Designing a minibinder against HmoA

The target is the bacterial heme-degrading monooxygenase HmoA.

Target sequence: MIHIWATVEIGDLEKFVGVFATAGARARRQHGSRSSRVFAVPGDPSQVRVLFEWDSREAFEGFLNDPEVRATMQSSGTVGRPDFLFLDALADLPG

Starting binder sequence: KLSLSERYFKVYLKLKSGDKGYKKKFKKEKKKFKEEYKDNPKGKLFLAIIKQFFKEIKKFLLDKNIEVNPEEKKEILKNAESILKN

In silico complex, binder last:
């Protein structure tokens, strides 16, 4: 299991969330996504951050290479290609 | 007992899928939902999710008159309710 920090530029938050939580969720589940946490950037309505948990880097790369996923991203009004940073979990601290 | 968001989702799908007997109940539940979330901007995000979901399943309804997949319906409601809780 891996973590991925996505930096996403969007045109419309309602459109993005609508697709991300429906067709996007289906596509991610089919490719091994375990969870998604979505963050707005205060003061910048064009920016979203997503913290993903995925089964593996291979599964995530398969997701990105799926033409149907690209079509889904385009339908969500995502601008350009998101930036993806691969992360290893270091610790969960109580405070 | 169903939550307000769950009742609205259920009634929305019934009415939009063609069950006109839900017209009055839809108006009632819509009014309750709008009042409850009038000061919560995430209410609009919830609506965006359920509207998008209906848009996606409409093809299946027109093509084969097939009922909505119950597991997908549960997943979408869970995603939509997660928006309201954060």
């Amino acid at each position: 299991m891996i973590h991925i920090w996505a930096t996403v530029e969007i045109g419309d938050l309602e459109k993005f969330v609508g697709v991300f939580a429906t067709a996007g969720a289906r596509a991610r589940r089919q490719h091994g996504s375990r969870s998604s946490r979505v963050f707005a950037v205060p003061g910048d309505p064009s920016q979203v951050r997503v913290l993903f948990e995925w089964d593996s880097r291979e599964a995530f790369e398969g997701f990105l290479n799926d033409p149907e996923v690209r079509a889904t991203m385009q339908s969500s009004g995502t601008v350009g290609r998101p930036d993806f940073l691969f992360l290893d979990a270091l610790a969960d601290l109580p405070g | 007992k169903l939550s307000l968001s769950e009742r609205y989702f259920k009634v929305y799908l019934k009415l939009k899928s063609g069950d006109k007997g839900y017209k009055k109940k839809f108006k009632k539940e819509k009014k309750k939902f709008k009042e409850e979330y009038k000061d919560n901007p995430k209410g609009k995000l919830f609506l965006a999710i359920i509207k998008q979901f209906f848009k996606e399943i409409k093809k299946f309804l027109l093509d084969k008159n097939i009922e909505v997949n119950p597991e997908e319906k549960k997943e979408i409601l869970k995603n939509a309710e997660s928006i309201l809780k954060n």

All structures and binding outcomes here are computational predictions, and none has been measured.

1. In the starting binder, Leu45 rests against target Leu13, Glu14 and Val17, and binder Ile83 also meets Val17. Binder Glu56 hydrogen-bonds to target Thr22 and the Ala23 backbone and forms a salt bridge with Arg26. What happens with L45Y, E56W and I83Y? Result: The variant is predicted to be strongly deleterious, and the start remains the running best. No reliable bound arrangement emerges. Crowding by the aromatic rings and loss of the acid are both plausible causes.

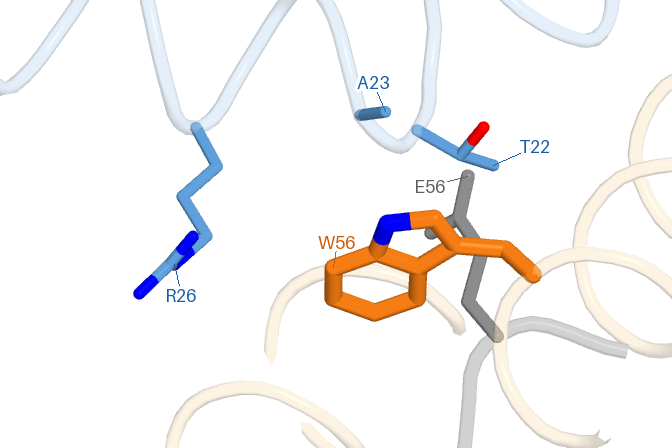
E56W beside target Thr22, Ala23 and Arg26, with the old side chain gray, the new one orange and target residues blue. These views use one predicted model apiece and draw its polar contacts as dashes; the text counts only contacts that most of the models share.

2. Binder Gly43 has no lasting target contact, while Glu56, also on helix 3, reaches target Thr22, Ala23 and Arg26. How do G43A and E56D fare? Result: The pair underperforms the running best in silico. Asp56 keeps only the hydrogen bond to Thr22. Being one carbon shorter, it probably reaches the other partners less easily in this setting.

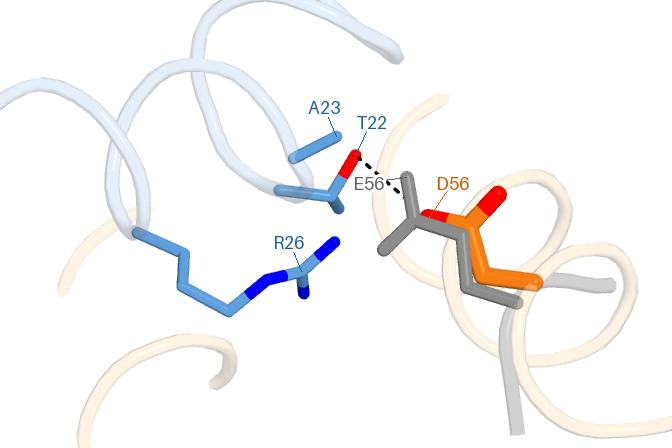
E56D with target Thr22, Ala23 and Arg26.

3. Binder Leu45 covers target Leu13, Glu14 and Val17; binder Gln52 lies along target Gly18, Val19 and Thr22; and binder Ile76 meets that same threonine. What follows from L45K, Q52E and I76Y? Result: The variant underperforms badly in silico and cannot be placed on the target with confidence. Burying new charges against a largely nonpolar surface may be costly.

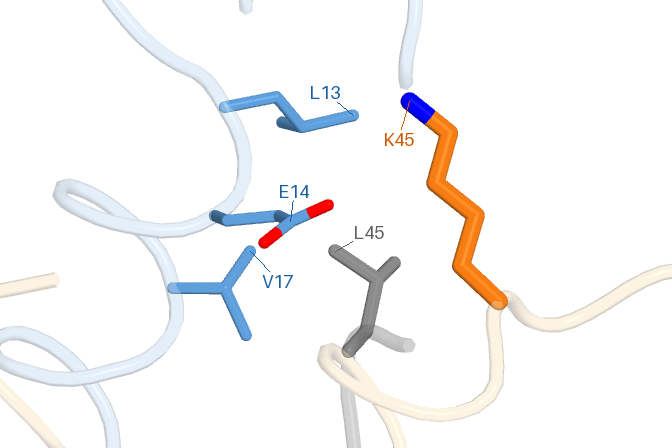
L45K, overlaid on the earlier design's pose, with target Leu13, Glu14 and Val17.

4. Binder Glu56 and Glu72 both form salt bridges with target Arg26, while binder Tyr8 makes no consistent contact. What do Y8F, E56D and E72F do? Result: They are predicted to be deleterious. Asp56 hydrogen-bonds to target Thr22 and Phe72 leans on Arg26, but both salt bridges disappear, suggesting that a ring does not make up for lost charge pairing.

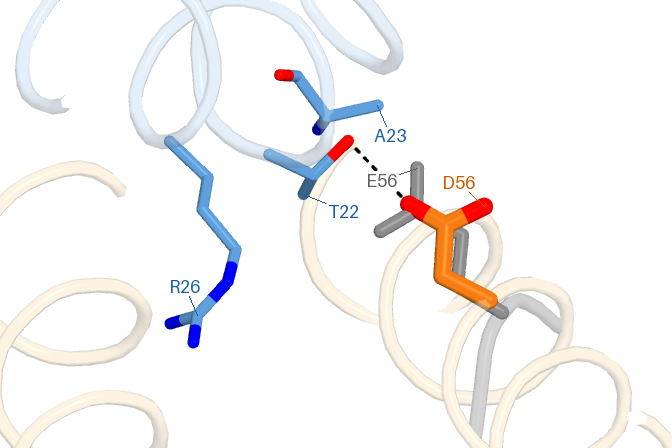
E56D near target Thr22, Ala23 and Arg26.

5. Binder Phe53 grazes target Thr22, and binder Glu56 and Glu75 pair with target Arg26 and Arg29, respectively. What about F53M, E56N and E75R? Result: The combination is predicted to be strongly deleterious, with no dependable binding geometry. Removing acids and adding a positive charge probably suits these target arginines poorly.

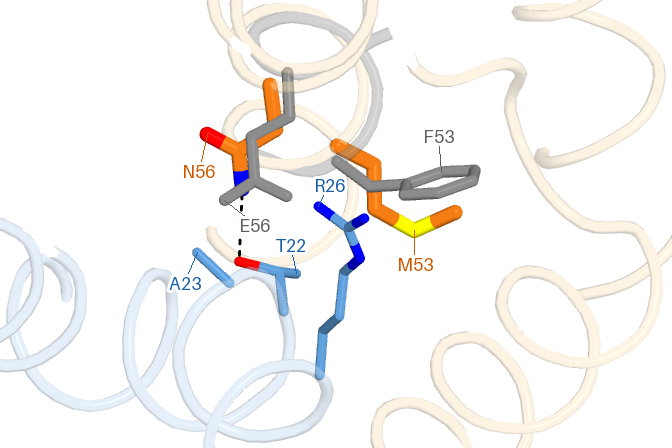
E56N and F53M with target Thr22, Ala23 and Arg26.

6. Binder Leu45 and Ile83 both contact target Val17, and binder Phe53 brushes target Thr22. How does the design respond to L45M, F53V and I83K? Result: It underperforms by a wide margin in silico, and its placement becomes uncertain. Lysine may be a poor neighbor for Val17, or the smaller residue at binder position 53 may loosen the helical bundle; the effects cannot be separated.

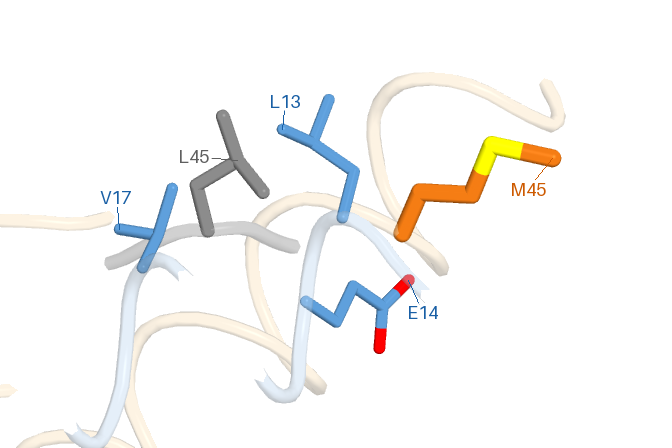
L45M, superimposed on the earlier design's pose, with target Leu13, Glu14 and Val17.

7. On helix 3, binder Lys44 touches target Glu14, and binder Ile49 sits against target Val17 and Ala21. What is the effect of K44H and I49N? Result: The pair is predicted to be highly deleterious, yielding no convincing complex. Asparagine is the likelier culprit, since those nonpolar target side chains offer its amide no hydrogen bonds.

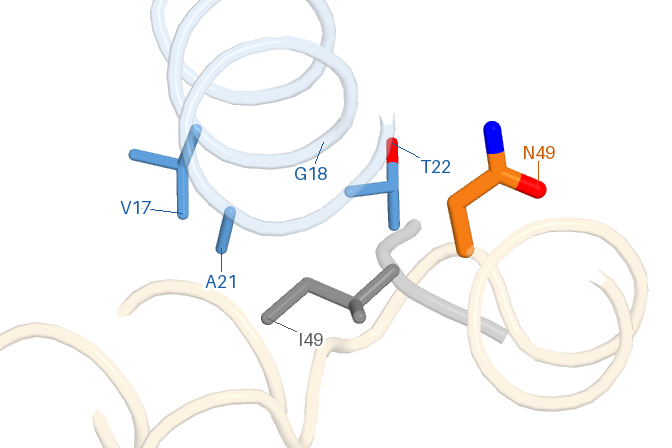
I49N with target Val17, Gly18, Ala21 and Thr22.

8. Binder Leu45 and Ile49 share target Val17, while binder Glu75 pairs with target Arg29. Where do L45Y, I49D and E75W lead? Result: The variant greatly underperforms the running best, still the starting design, in silico. No trustworthy pose is found. A carboxylate facing a nonpolar patch is a likely problem, perhaps compounded by added bulk and the missing salt bridge.

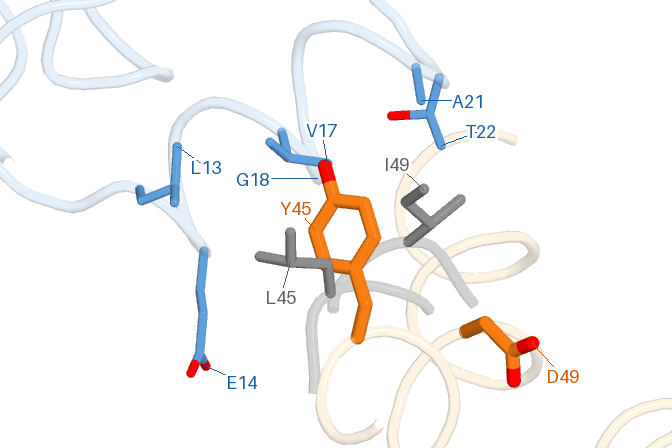
I49D and L45Y, overlaid on the earlier design's pose, with target Leu13, Glu14, Val17, Gly18, Ala21 and Thr22.

9. Binder Ile49 contacts target Val17 and Ala21, whereas binder Lys73, on helix 4, has no regular target partner. What comes of I49V and K73E? Result: The pair is predicted to be beneficial, and both swaps enter the running best. Val49 keeps the same nonpolar partners, and Glu73 makes no lasting contact. The contacts do not explain the gain, though a more negative helix 4 might complement the target's arginines.

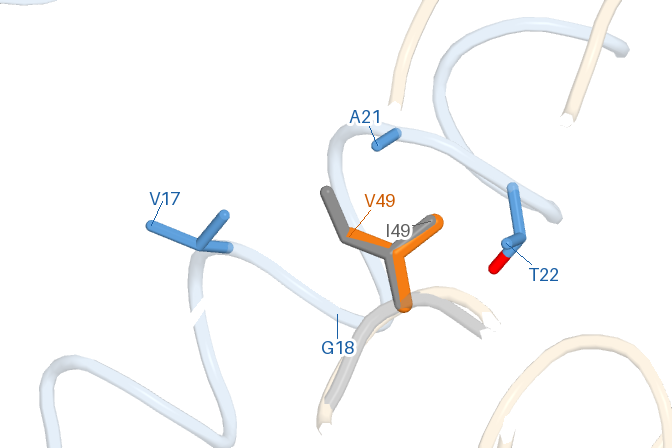
I49V with target Val17, Gly18, Ala21 and Thr22.

10. Binder Ser5 and Lys30, on helices 1 and 2, lack stable target contacts, while binder Glu56 engages target Thr22, Ala23 and Arg26. How do S5F, K30Y and E56Y compare? Result: They underperform sharply in silico. Tyr56 lies against Ala23 and Arg26 and hydrogen-bonds to the arginine, which binder Glu72 now also presses against. These contacts may not repay the loss of Glu56's salt bridge and hydrogen bonds, although the other swaps could contribute.

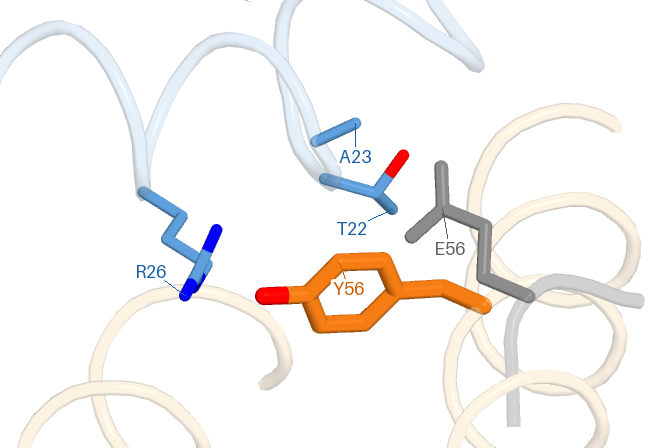
E56Y with target Thr22, Ala23 and Arg26.

11. Binder Glu56 still reaches target Thr22, Ala23 and Arg26, and binder Val68 sits in a loop without a consistent target partner. What do E56D and V68I bring? Result: They are predicted to be neutral and are not kept. Asp56 only skims those target residues. The Glu73 now in the binder may make full contact from position 56 less important.

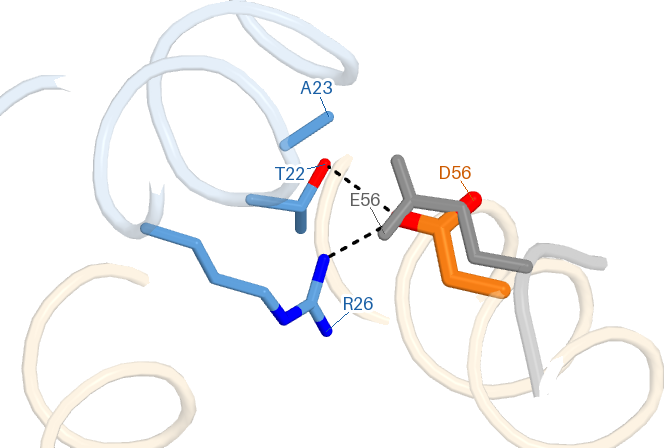
E56D alongside target Thr22, Ala23 and Arg26.

12. Binder Ala48 sits against target Glu14, and binder Glu56 bonds with target Thr22, Ala23 and Arg26. What if both grow, through A48H and E56W? Result: The change is predicted to be strongly deleterious. His48 touches Glu14 and hydrogen-bonds to its backbone, while Trp56 covers the glutamate's former partners without its polar bonds. Binder Leu45 loses target Leu13, and binder Val49 loses target Val17, suggesting that the larger side chains displace helix 3.

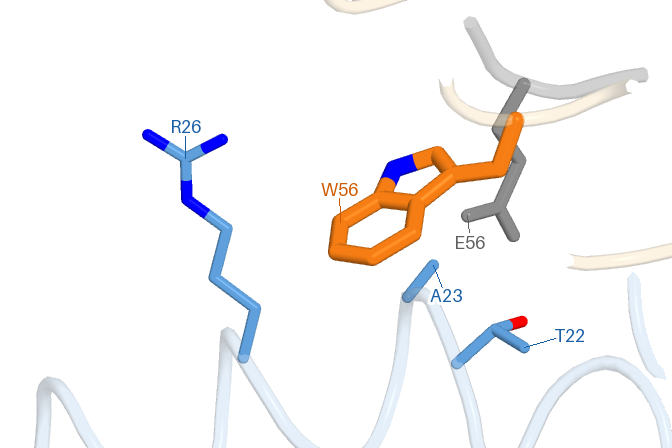
E56W with target Thr22, Ala23 and Arg26.

13. Binder Lys14, on helix 1, and Pro70, on helix 4, have no persistent target contacts; binder Glu56 holds target Thr22, Ala23 and Arg26. What happens with K14A, E56D and P70S? Result: The variant outperforms the running best in silico, and all three swaps carry forward. Asp56 lies against Arg26 and forms a salt bridge with it. Binder Glu73 replaces Glu72 as another charged partner, and binder Phe60 and Ile76 close around the arginine, while binder Asn79 loses its hydrogen bond to the target Ala21 backbone. This regrouping may explain the gain. Given its earlier outcomes, E56D probably depends on its companions, perhaps through Ser70 letting helix 4 shift.

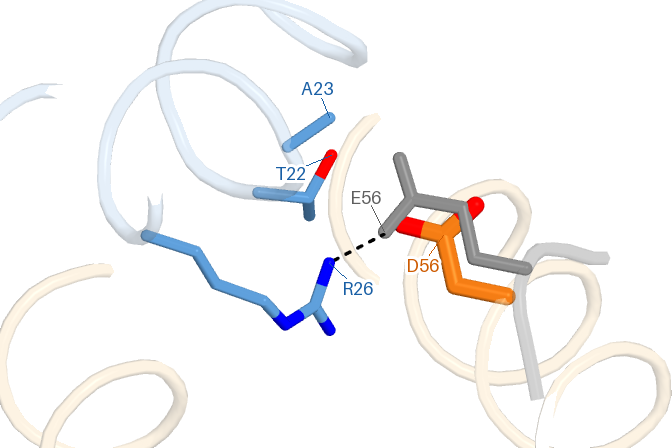
E56D beside target Thr22, Ala23 and Arg26.

14. Binder Phe53 lightly touches target Thr22 and Arg26, and binder Glu73 pairs with that arginine. How do F53Y and E73L fare? Result: They underperform severely in silico. Tyr53 only grazes Thr22, Leu73 has no regular contact, and binder Ile76 loses Arg26. Disrupting the arginine's surroundings is a likely cause, though the added hydroxyl may also matter.

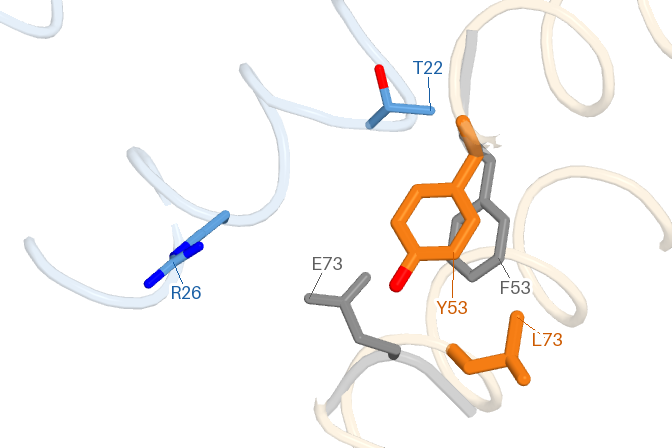
F53Y and E73L with target Thr22 and Arg26.

15. Binder Lys44 now just brushes target Glu14, and binder Ser82, on helix 4, has no stable target partner. What do K44R and S82K do? Result: The pair is predicted to be neutral, so the running best stands. Arg44 settles against Glu14 and forms a salt bridge. Competition from water may leave that bridge with little net value.

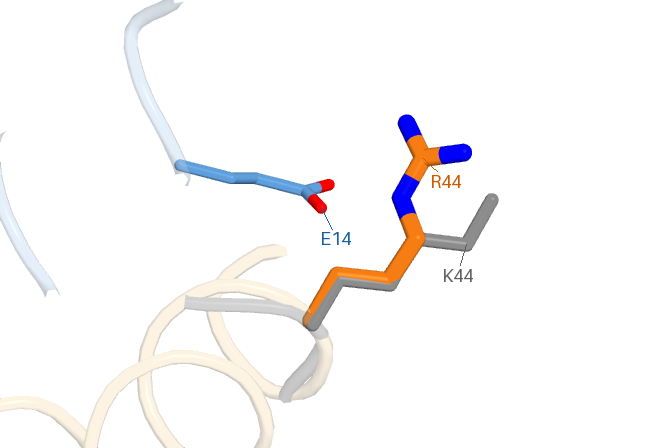
K44R with target Glu14.

16. Binder Lys44 skims target Glu14, while binder Val49 rests on target Val17 and Ala21. What follows from K44R and V49N? Result: The variant is predicted to be strongly deleterious, with no reliable docking arrangement. Because K44R is tolerated in variant 15, the polar asparagine is the probable cause, in keeping with variants 7 and 8.

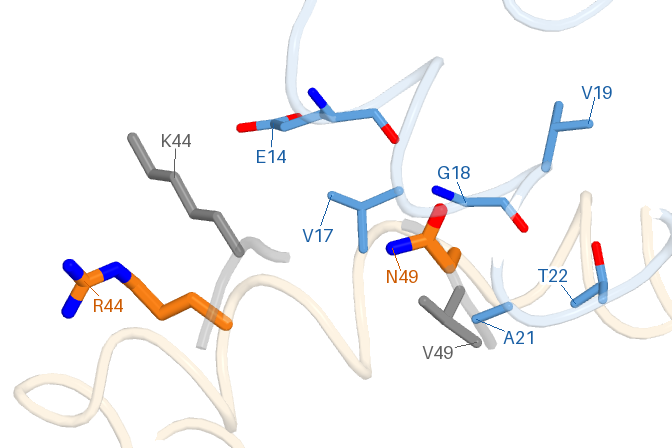
V49N and K44R, overlaid on the earlier design's pose, with target Glu14, Val17, Gly18, Val19, Ala21 and Thr22.

The overall best is variant 13, which carries K14A, I49V, E56D, P70S and K73E. It far outperforms the start in silico, and its interface is modelled with confidence.

Final binder sequence: KLSLSERYFKVYLALKSGDKGYKKKFKKEKKKFKEEYKDNPKGKLFLAVIKQFFKDIKKFLLDKNIEVNSEEEKEILKNAESILKN

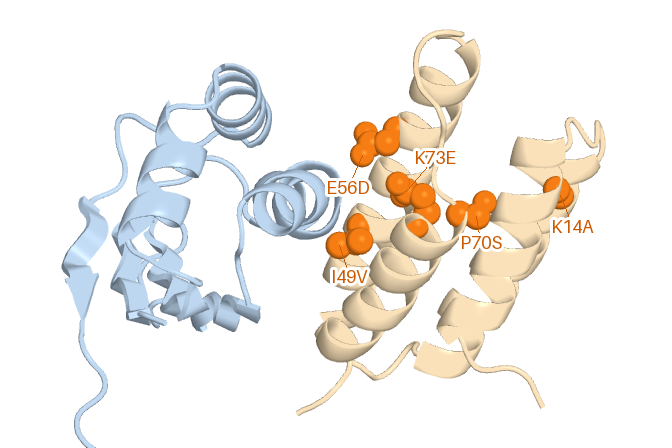
The final complex, with the target pale blue, the binder pale orange and side chains that differ from the start as orange spheres.

The predictions favor a binder that combines compact nonpolar packing with acidic partners for target Arg26. Along binder helix 3, Leu45 covers target Leu13, Glu14 and Val17, and the small binder Ala48 fits against Glu14. Binder Val49 meets target Val17 and Ala21, while the uncharged binder Gln52 lies over target Gly18, Val19 and Thr22. Position 49 gives the clearest pattern: valine or isoleucine is accommodated, whereas every variant with asparagine or aspartate there loses its predicted pose.

Around target Arg26, the favored arrangement has binder Asp56 and Glu73 supplying negative charge, with Phe60 and Ile76 providing nonpolar contact. Either acid can serve at position 56, and the preferred length appears to depend on the rest of the binder. The predictions argue against removing these acids, putting aromatic rings at binder positions 45, 48 or 56, or placing charges against target Val17, while an added salt bridge to target Glu14 brings no evident gain. Since every variant combines swaps, these preferences for individual positions remain inferences.